Mutations in a minibinder against an HNH domain-containing protein

Target, HNH domain-containing protein: MTRKKTLINKIYKKKQDKKCYFCPCNDYDLLDVHRINEGSNGGKYTEFNTVVVCSLCHRKIHSGKIKVFRKYFSTKGWVLHYLDENNVEHFD

Starting binder: DNDTITFIFRLPNGVTLTITIDKDRVQITIVDEKENEEFFFFYFNAEEAEEDLEDIIELALELASQ

Co-folded model of the target and the binder:
């Protein structure tokens, strides 16, 4: 892993308490820093565009089982807008 | 009306590190023009920003060394 990627992982994983957003997984080596807008579409490594997810949940996002729309800052802190596997809408 | 403090650090190879402090809120950006990359970190209090600052600076310096 490059030093750049090591630092990106360290910063963002710490900001999310080294845990997956969607499940209890806290194995650091199984966590990915996912860009909500993909890099191929111009998505940047901003706090607005990143969420830390485990490998299983990351596959669920790519398969469409979990649909992540956007992340925004509110009066209550950061909020992720998504549909879970059961198509239940979340703002949490 | 409250003072906003902005620090801008122009680093080699088209990398700019910007730290903006408004009351207790801290915003840190790294723009890497050569790779067309941007990093944005937002903190609700300066204490949390201080915990990450060394790693953010190291990231900016790593980008500037490429």
């Amino acid at each position: 892993m490059t030093r750049k990627k090591t630092l990106i992982n360290k910063i963002y994983k710490k900001k999310q308490d080294k845990k997956c957003y969607f499940c209890p997984c806290n194995d650091y080596d199984l966590l990915d820093v996912h860009r909500i807008n993909e890099g191929s579409n111009g998505g940047k490594y901003t706090e607005f565009n990143t969420v830390v997810v485990c490998s299983l949940c990351h596959r669920k996002i790519h398969s469409g089982k979990i649909k992540v729309f956007r992340k925004y800052f509110s009066t209550k802190g950061w909020v992720l807008h998504y549909l879970d596997e059961n198509n239940v809408e979340h703002f949490d | 009306d409250n003072d906003t403090i902005t620090f801008i650090f122009r680093l080699p190879n088209g990398v700019t590190l910007t730290i903006t402090i408004d009351k207790d809120r801290v915003q840190i950006t790294i723009v890497d023009e050569k790779e067309n990359e941007e990093f944005f970190f937002f903190y609700f209090n300066a204490e949390e920003a201080e915990e990450d600052l060394e790693d953010i600076i190291e990231l900016a310096l790593e980008l500037a060394s490429q």

All structures and effects on binding described here were predicted by computation, not measured in a laboratory.

The first round changed the binder's leucine 63 to lysine, which was predicted to impair binding severely. This helix residue had rested against target Lys4, and the mutant gave no reliable model of the complex. Placing one positive charge beside another may have been the problem.

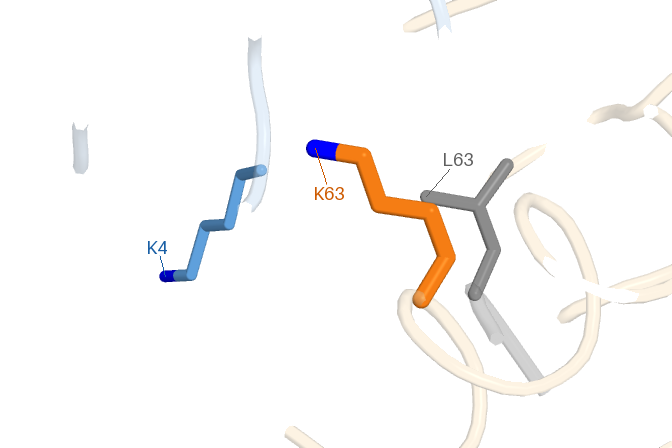
Leucine 63 to lysine near target Lys4, with the old side chain in gray, the new one in orange and the target residue in blue. Here and below, any dashes link polar atoms that lie close in one sampled model; the text goes by what most predictions agree on, which may be fewer bonds.

Round two combined phenylalanine 39 to glycine with phenylalanine 42 to asparagine, and the pair was computed to be unfavorable. Both sat in the binder's fourth strand. Glycine gave up the ring's packing against target Ile8 and Tyr45, while asparagine traded contact with target Phe73 for a side-chain hydrogen bond to Glu47. Lost packing was a plausible cause, though the two effects could not be separated.

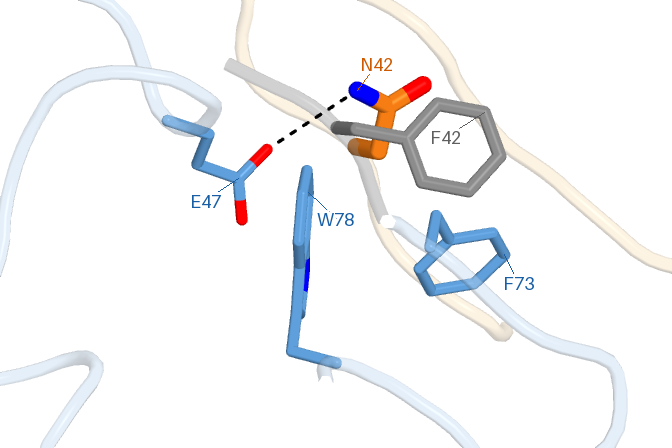
Phenylalanine 42 to asparagine, with target Glu47, Phe73 and Trp78.

Aspartate 55 to glutamate, in the helix, was predicted to impair binding. Either acid lay against target Lys10 and Ile11 and formed a salt bridge with the lysine, so the contacts did not explain the cost of the extra methylene.

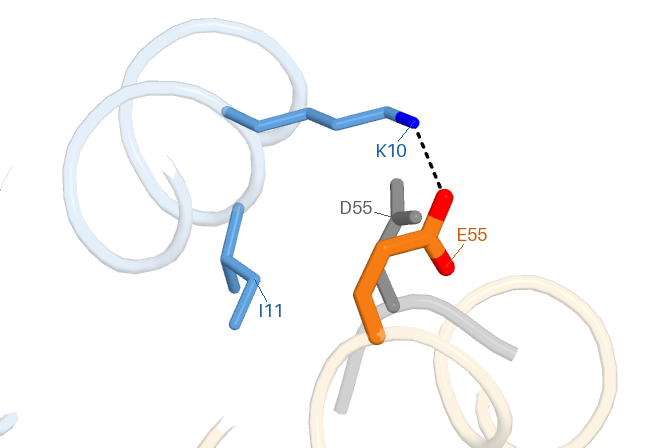
Aspartate 55 to glutamate beside target Lys10 and Ile11.

In round four, phenylalanine 41 to tyrosine and phenylalanine 44 to tyrosine were together computed to be highly unfavorable. In the parent sequence, strand residue Phe41 met target Ile11 and Tyr12, and loop residue Phe44 met target Phe73 and Gly77. The mutant could not be placed with confidence, perhaps because one of the added hydroxyls lacked room or a hydrogen-bond partner.

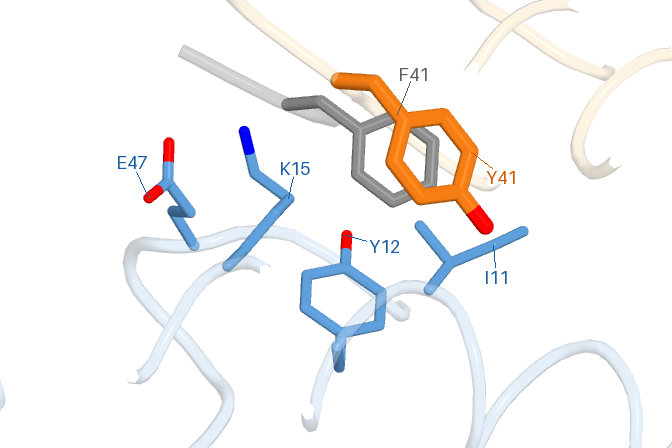
Phenylalanine 41 to tyrosine, with target Ile11, Tyr12, Lys15 and Glu47.

Phenylalanine 41 to tryptophan, made alone, was predicted to impair binding greatly. Again no dependable complex emerged, suggesting that the site at target Ile11 and Tyr12 could not accommodate a larger ring.

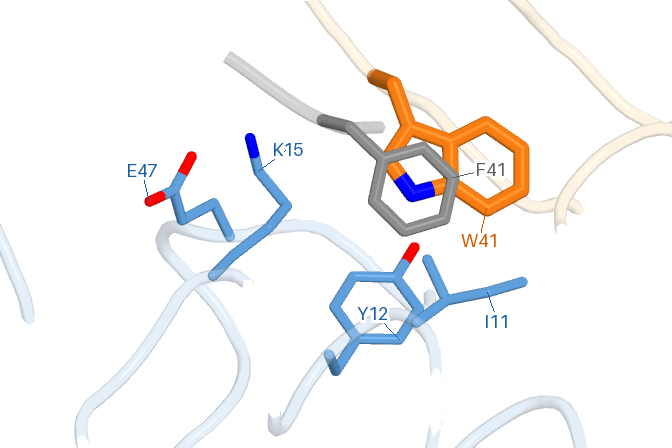
Phenylalanine 41 to tryptophan, with target Ile11, Tyr12, Lys15 and Glu47.

Round six changed phenylalanine 42 to threonine, which was predicted to improve binding and entered the parent sequence. The backbone hydrogen bond to target Lys15 survived, although the one to Glu47 and the contact with Phe73 were absent from this model. Elsewhere, binder Glu37 gained a salt bridge to target Arg35. Threonine's branched side chain suits a strand, which may have mattered more than the ring's packing.

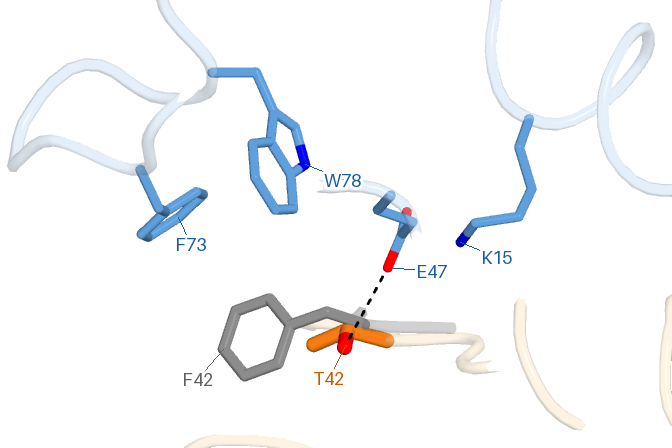
Phenylalanine 42 to threonine among target Lys15, Glu47, Phe73 and Trp78.

On that background, phenylalanine 39 to leucine with glutamate 58 to glycine was computed to be unfavorable. Leucine still reached target Ile8 and Tyr45, but glycine lost the salt bridge to target Arg3 and only grazed Leu7. The backbone hydrogen bond between binder Glu38 and target Tyr45 also disappeared. A poorer fit at position 39 or a helix loosened by glycine could each have contributed.

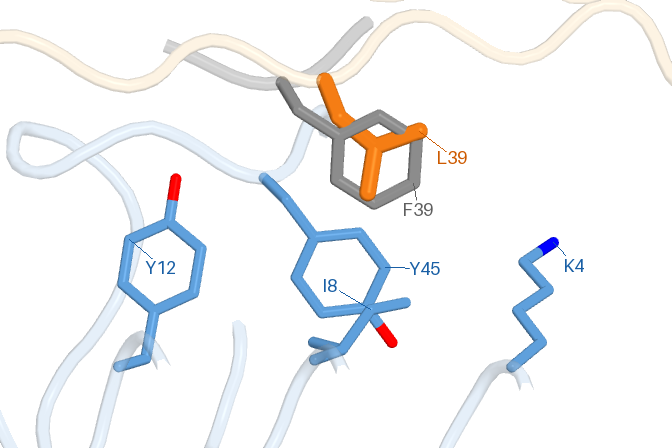
Phenylalanine 39 to leucine, with target Lys4, Ile8, Tyr12 and Tyr45.

Leucine 59 to glutamine, in round eight, was predicted to impair binding sharply. From the helix, leucine had nestled against target Lys4, Leu7 and Ile8. Glutamine kept the latter two contacts and hydrogen-bonded to the backbone of Lys4 and Ile8. Despite some gains elsewhere, binder Glu58 lost its salt bridge to target Arg3, while binder Asp55 and Glu62 lost packing against target Lys10 and Arg3, respectively. The helix may have settled differently.

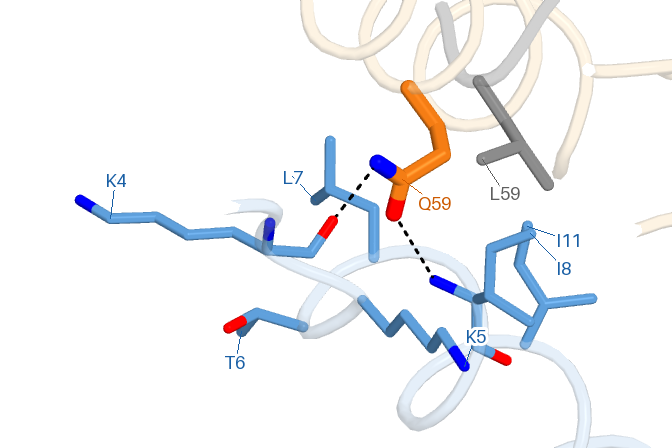
Leucine 59 to glutamine, with target Lys4, Leu7, Ile8 and Ile11.

The loop mutation phenylalanine 44 to valine was computed to be unfavorable. Neither residue held a persistent contact with the target in this background, so the effect was probably indirect. Further along the chain, binder Glu37 lost its salt bridge to target Arg35, and binder Glu38 its packing against target Lys44.

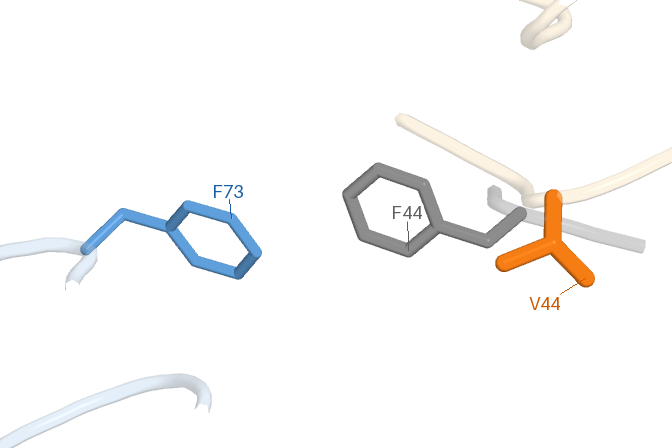
Phenylalanine 44 to valine, shown with target Phe73.

Round ten changed asparagine 36 to tryptophan and left predicted binding essentially unchanged. This strand position hydrogen-bonded to target Lys44 through its backbone, which either residue could supply.

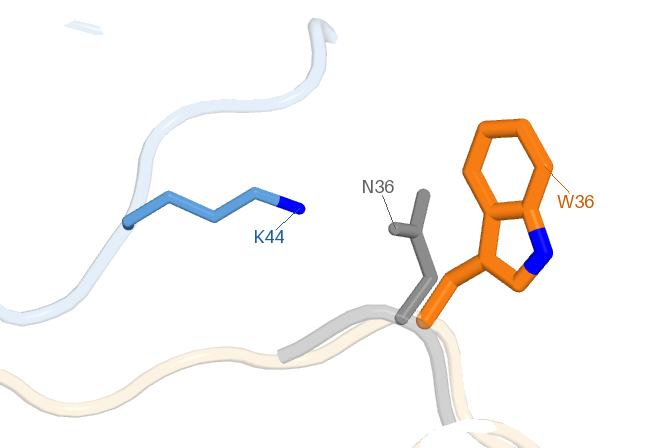
Asparagine 36 to tryptophan beside target Lys44.

Glutamate 62 to leucine, in the helix, was computed to be about neutral. Leucine gave up the salt bridge to target Arg3 but lay against both Arg3 and Lys4, whose long aliphatic stems may have offered compensating contact. Neither this mutation nor the previous one was kept.

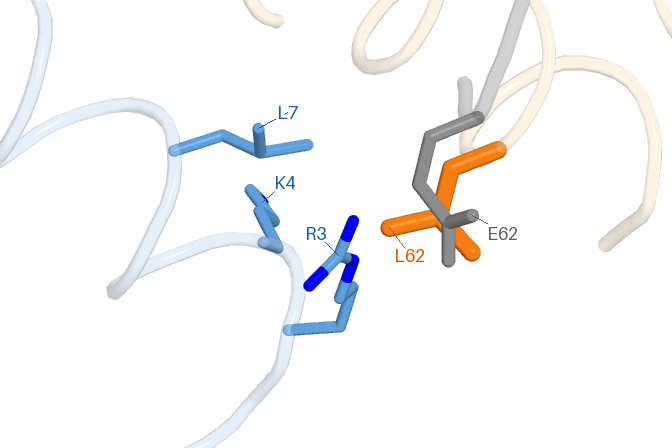
Glutamate 62 to leucine, with target Arg3, Lys4 and Leu7.

In round twelve, phenylalanine 40 to serine was predicted to improve binding and was carried forward. Serine preserved the strand's backbone hydrogen bonds to target Tyr12 and Tyr45 and its contact with Thr46, while its hydroxyl added a bond to the backbone of target Glu47. Binder Glu38 also came to rest on Thr46. A small polar residue apparently suited this accessible stretch of target backbone.

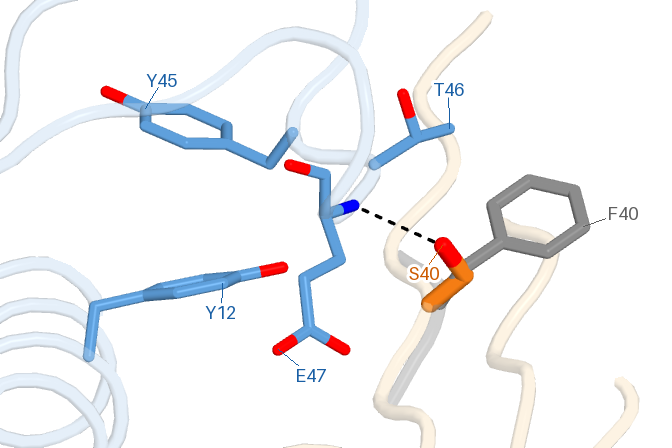
Phenylalanine 40 to serine, with target Tyr12, Tyr45, Thr46 and Glu47.

Next came phenylalanine 44 to lysine with leucine 59 to glutamine, a combination computed to be favorable, and both joined the parent sequence. The lysine only brushed the target around Phe73, where the ring had packed. Glutamine again contacted target Leu7 and Ile8 and bonded to the backbone of Lys4. Binder Arg25 now reached target Phe73, binder Phe39 reached target Lys5, and the backbone of target Tyr45 gained a bond from binder Glu37 while losing the one from Ser40. Some helix packing against target Lys10 and Ile11 was lost. Since Gln59 alone had fared so badly, its effect probably depended on the new lysine, on Ser40, or on both.

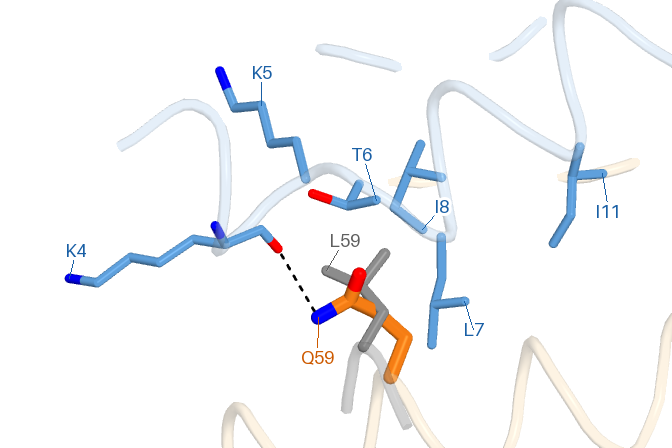
Leucine 59 to glutamine near target Lys4, Lys5, Leu7 and Ile8.

Glutamate 37 to tyrosine with phenylalanine 39 to threonine was predicted to impair binding severely, leaving no trustworthy bound arrangement. These strand mutations removed both the acid that paired with target Arg35 and the ring that lay against target Lys5, Ile8 and Tyr45. Either loss might have been responsible.

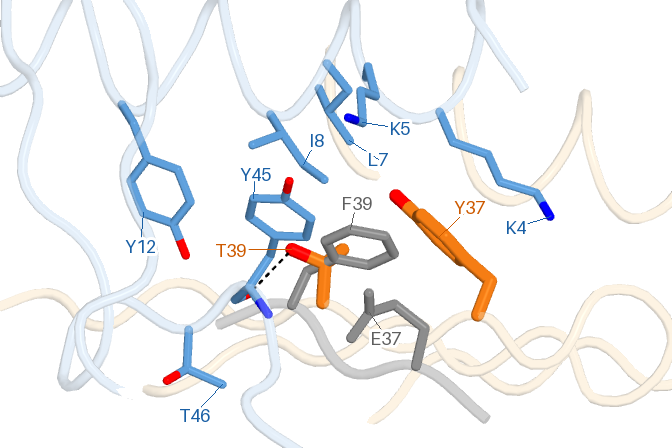
Phenylalanine 39 to threonine and glutamate 37 to tyrosine, with target Lys4, Lys5, Ile8 and Tyr45.

Round fifteen paired glutamate 35 to aspartate with glutamate 38 to methionine and was computed to be strongly unfavorable. Binder Glu35, in a loop, had scarcely reached target Lys4, whereas Glu38 had lain against target Lys44 and Thr46 and paired with the backbone of Tyr45. That made methionine the likelier cause, but the mutations were not tested separately and the mutant's placement was too uncertain to interpret.

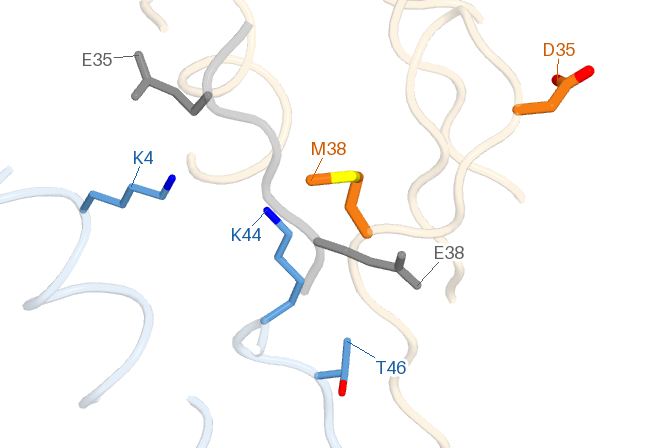
Glutamate 38 to methionine and glutamate 35 to aspartate, with target Lys4, Lys44 and Thr46.

Serine 40 to aspartate with glutamate 58 to histidine made little difference to predicted binding, and the parent sequence stood. Aspartate reproduced serine's contacts but brought a negative charge close to target Glu47, and histidine made less contact with target Leu7. A new hydrogen bond from binder Lys44 to the backbone of target Lys76 may have offset these costs.

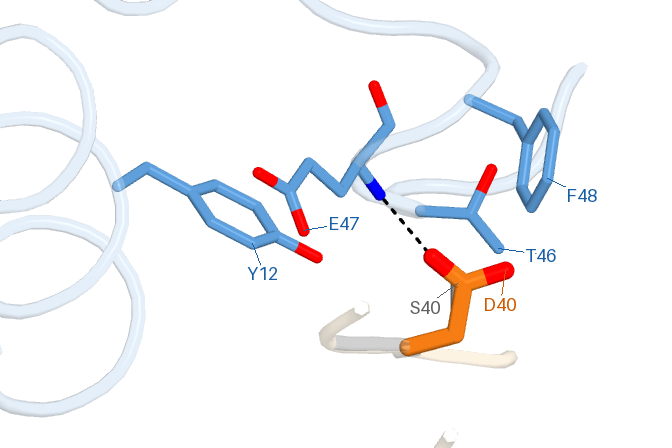
Serine 40 to aspartate, with target Tyr12, Thr46, Glu47 and Phe48.

The best design came from round thirteen, carried Ser40, Thr42, Lys44 and Gln59, and was predicted to bind far better than the start.

Its sequence: DNDTITFIFRLPNGVTLTITIDKDRVQITIVDEKENEEFSFTYKNAEEAEEDLEDIIEQALELASQ

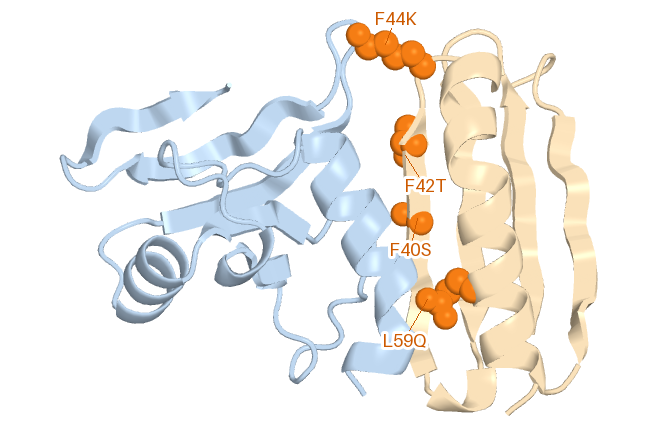
The final complex, with the target in pale blue, the binder in pale orange and the side chains that differ from the start as orange spheres.

Overall, the predictions favored a binder strand hydrogen-bonded along target Lys44 to Glu47, with phenylalanines at positions 39 and 41 covering target Ile8, Ile11, Tyr12 and Tyr45. The alternating positions did better with small hydroxyl-bearing residues: Ser40 bonded to the target backbone, and Thr42 met target Phe73 and Trp78 in the final model. Binder Glu37 and Glu38 appeared worth preserving, though each was changed only alongside another residue. On the helix, Glu51, Asp52 and Asp55 supplied acids for target Lys14 and Lys10, and position 59 lay against target Leu7 and Ile8, with glutamine favored there only in the company of binder Ser40 and Lys44. Positions 36 and 62 each tolerated a very different side chain. The predictions argued against a larger ring at 41, valine at 44, a longer acid at 55 and lysine at 63, and against every combination tried that removed the ring at 39.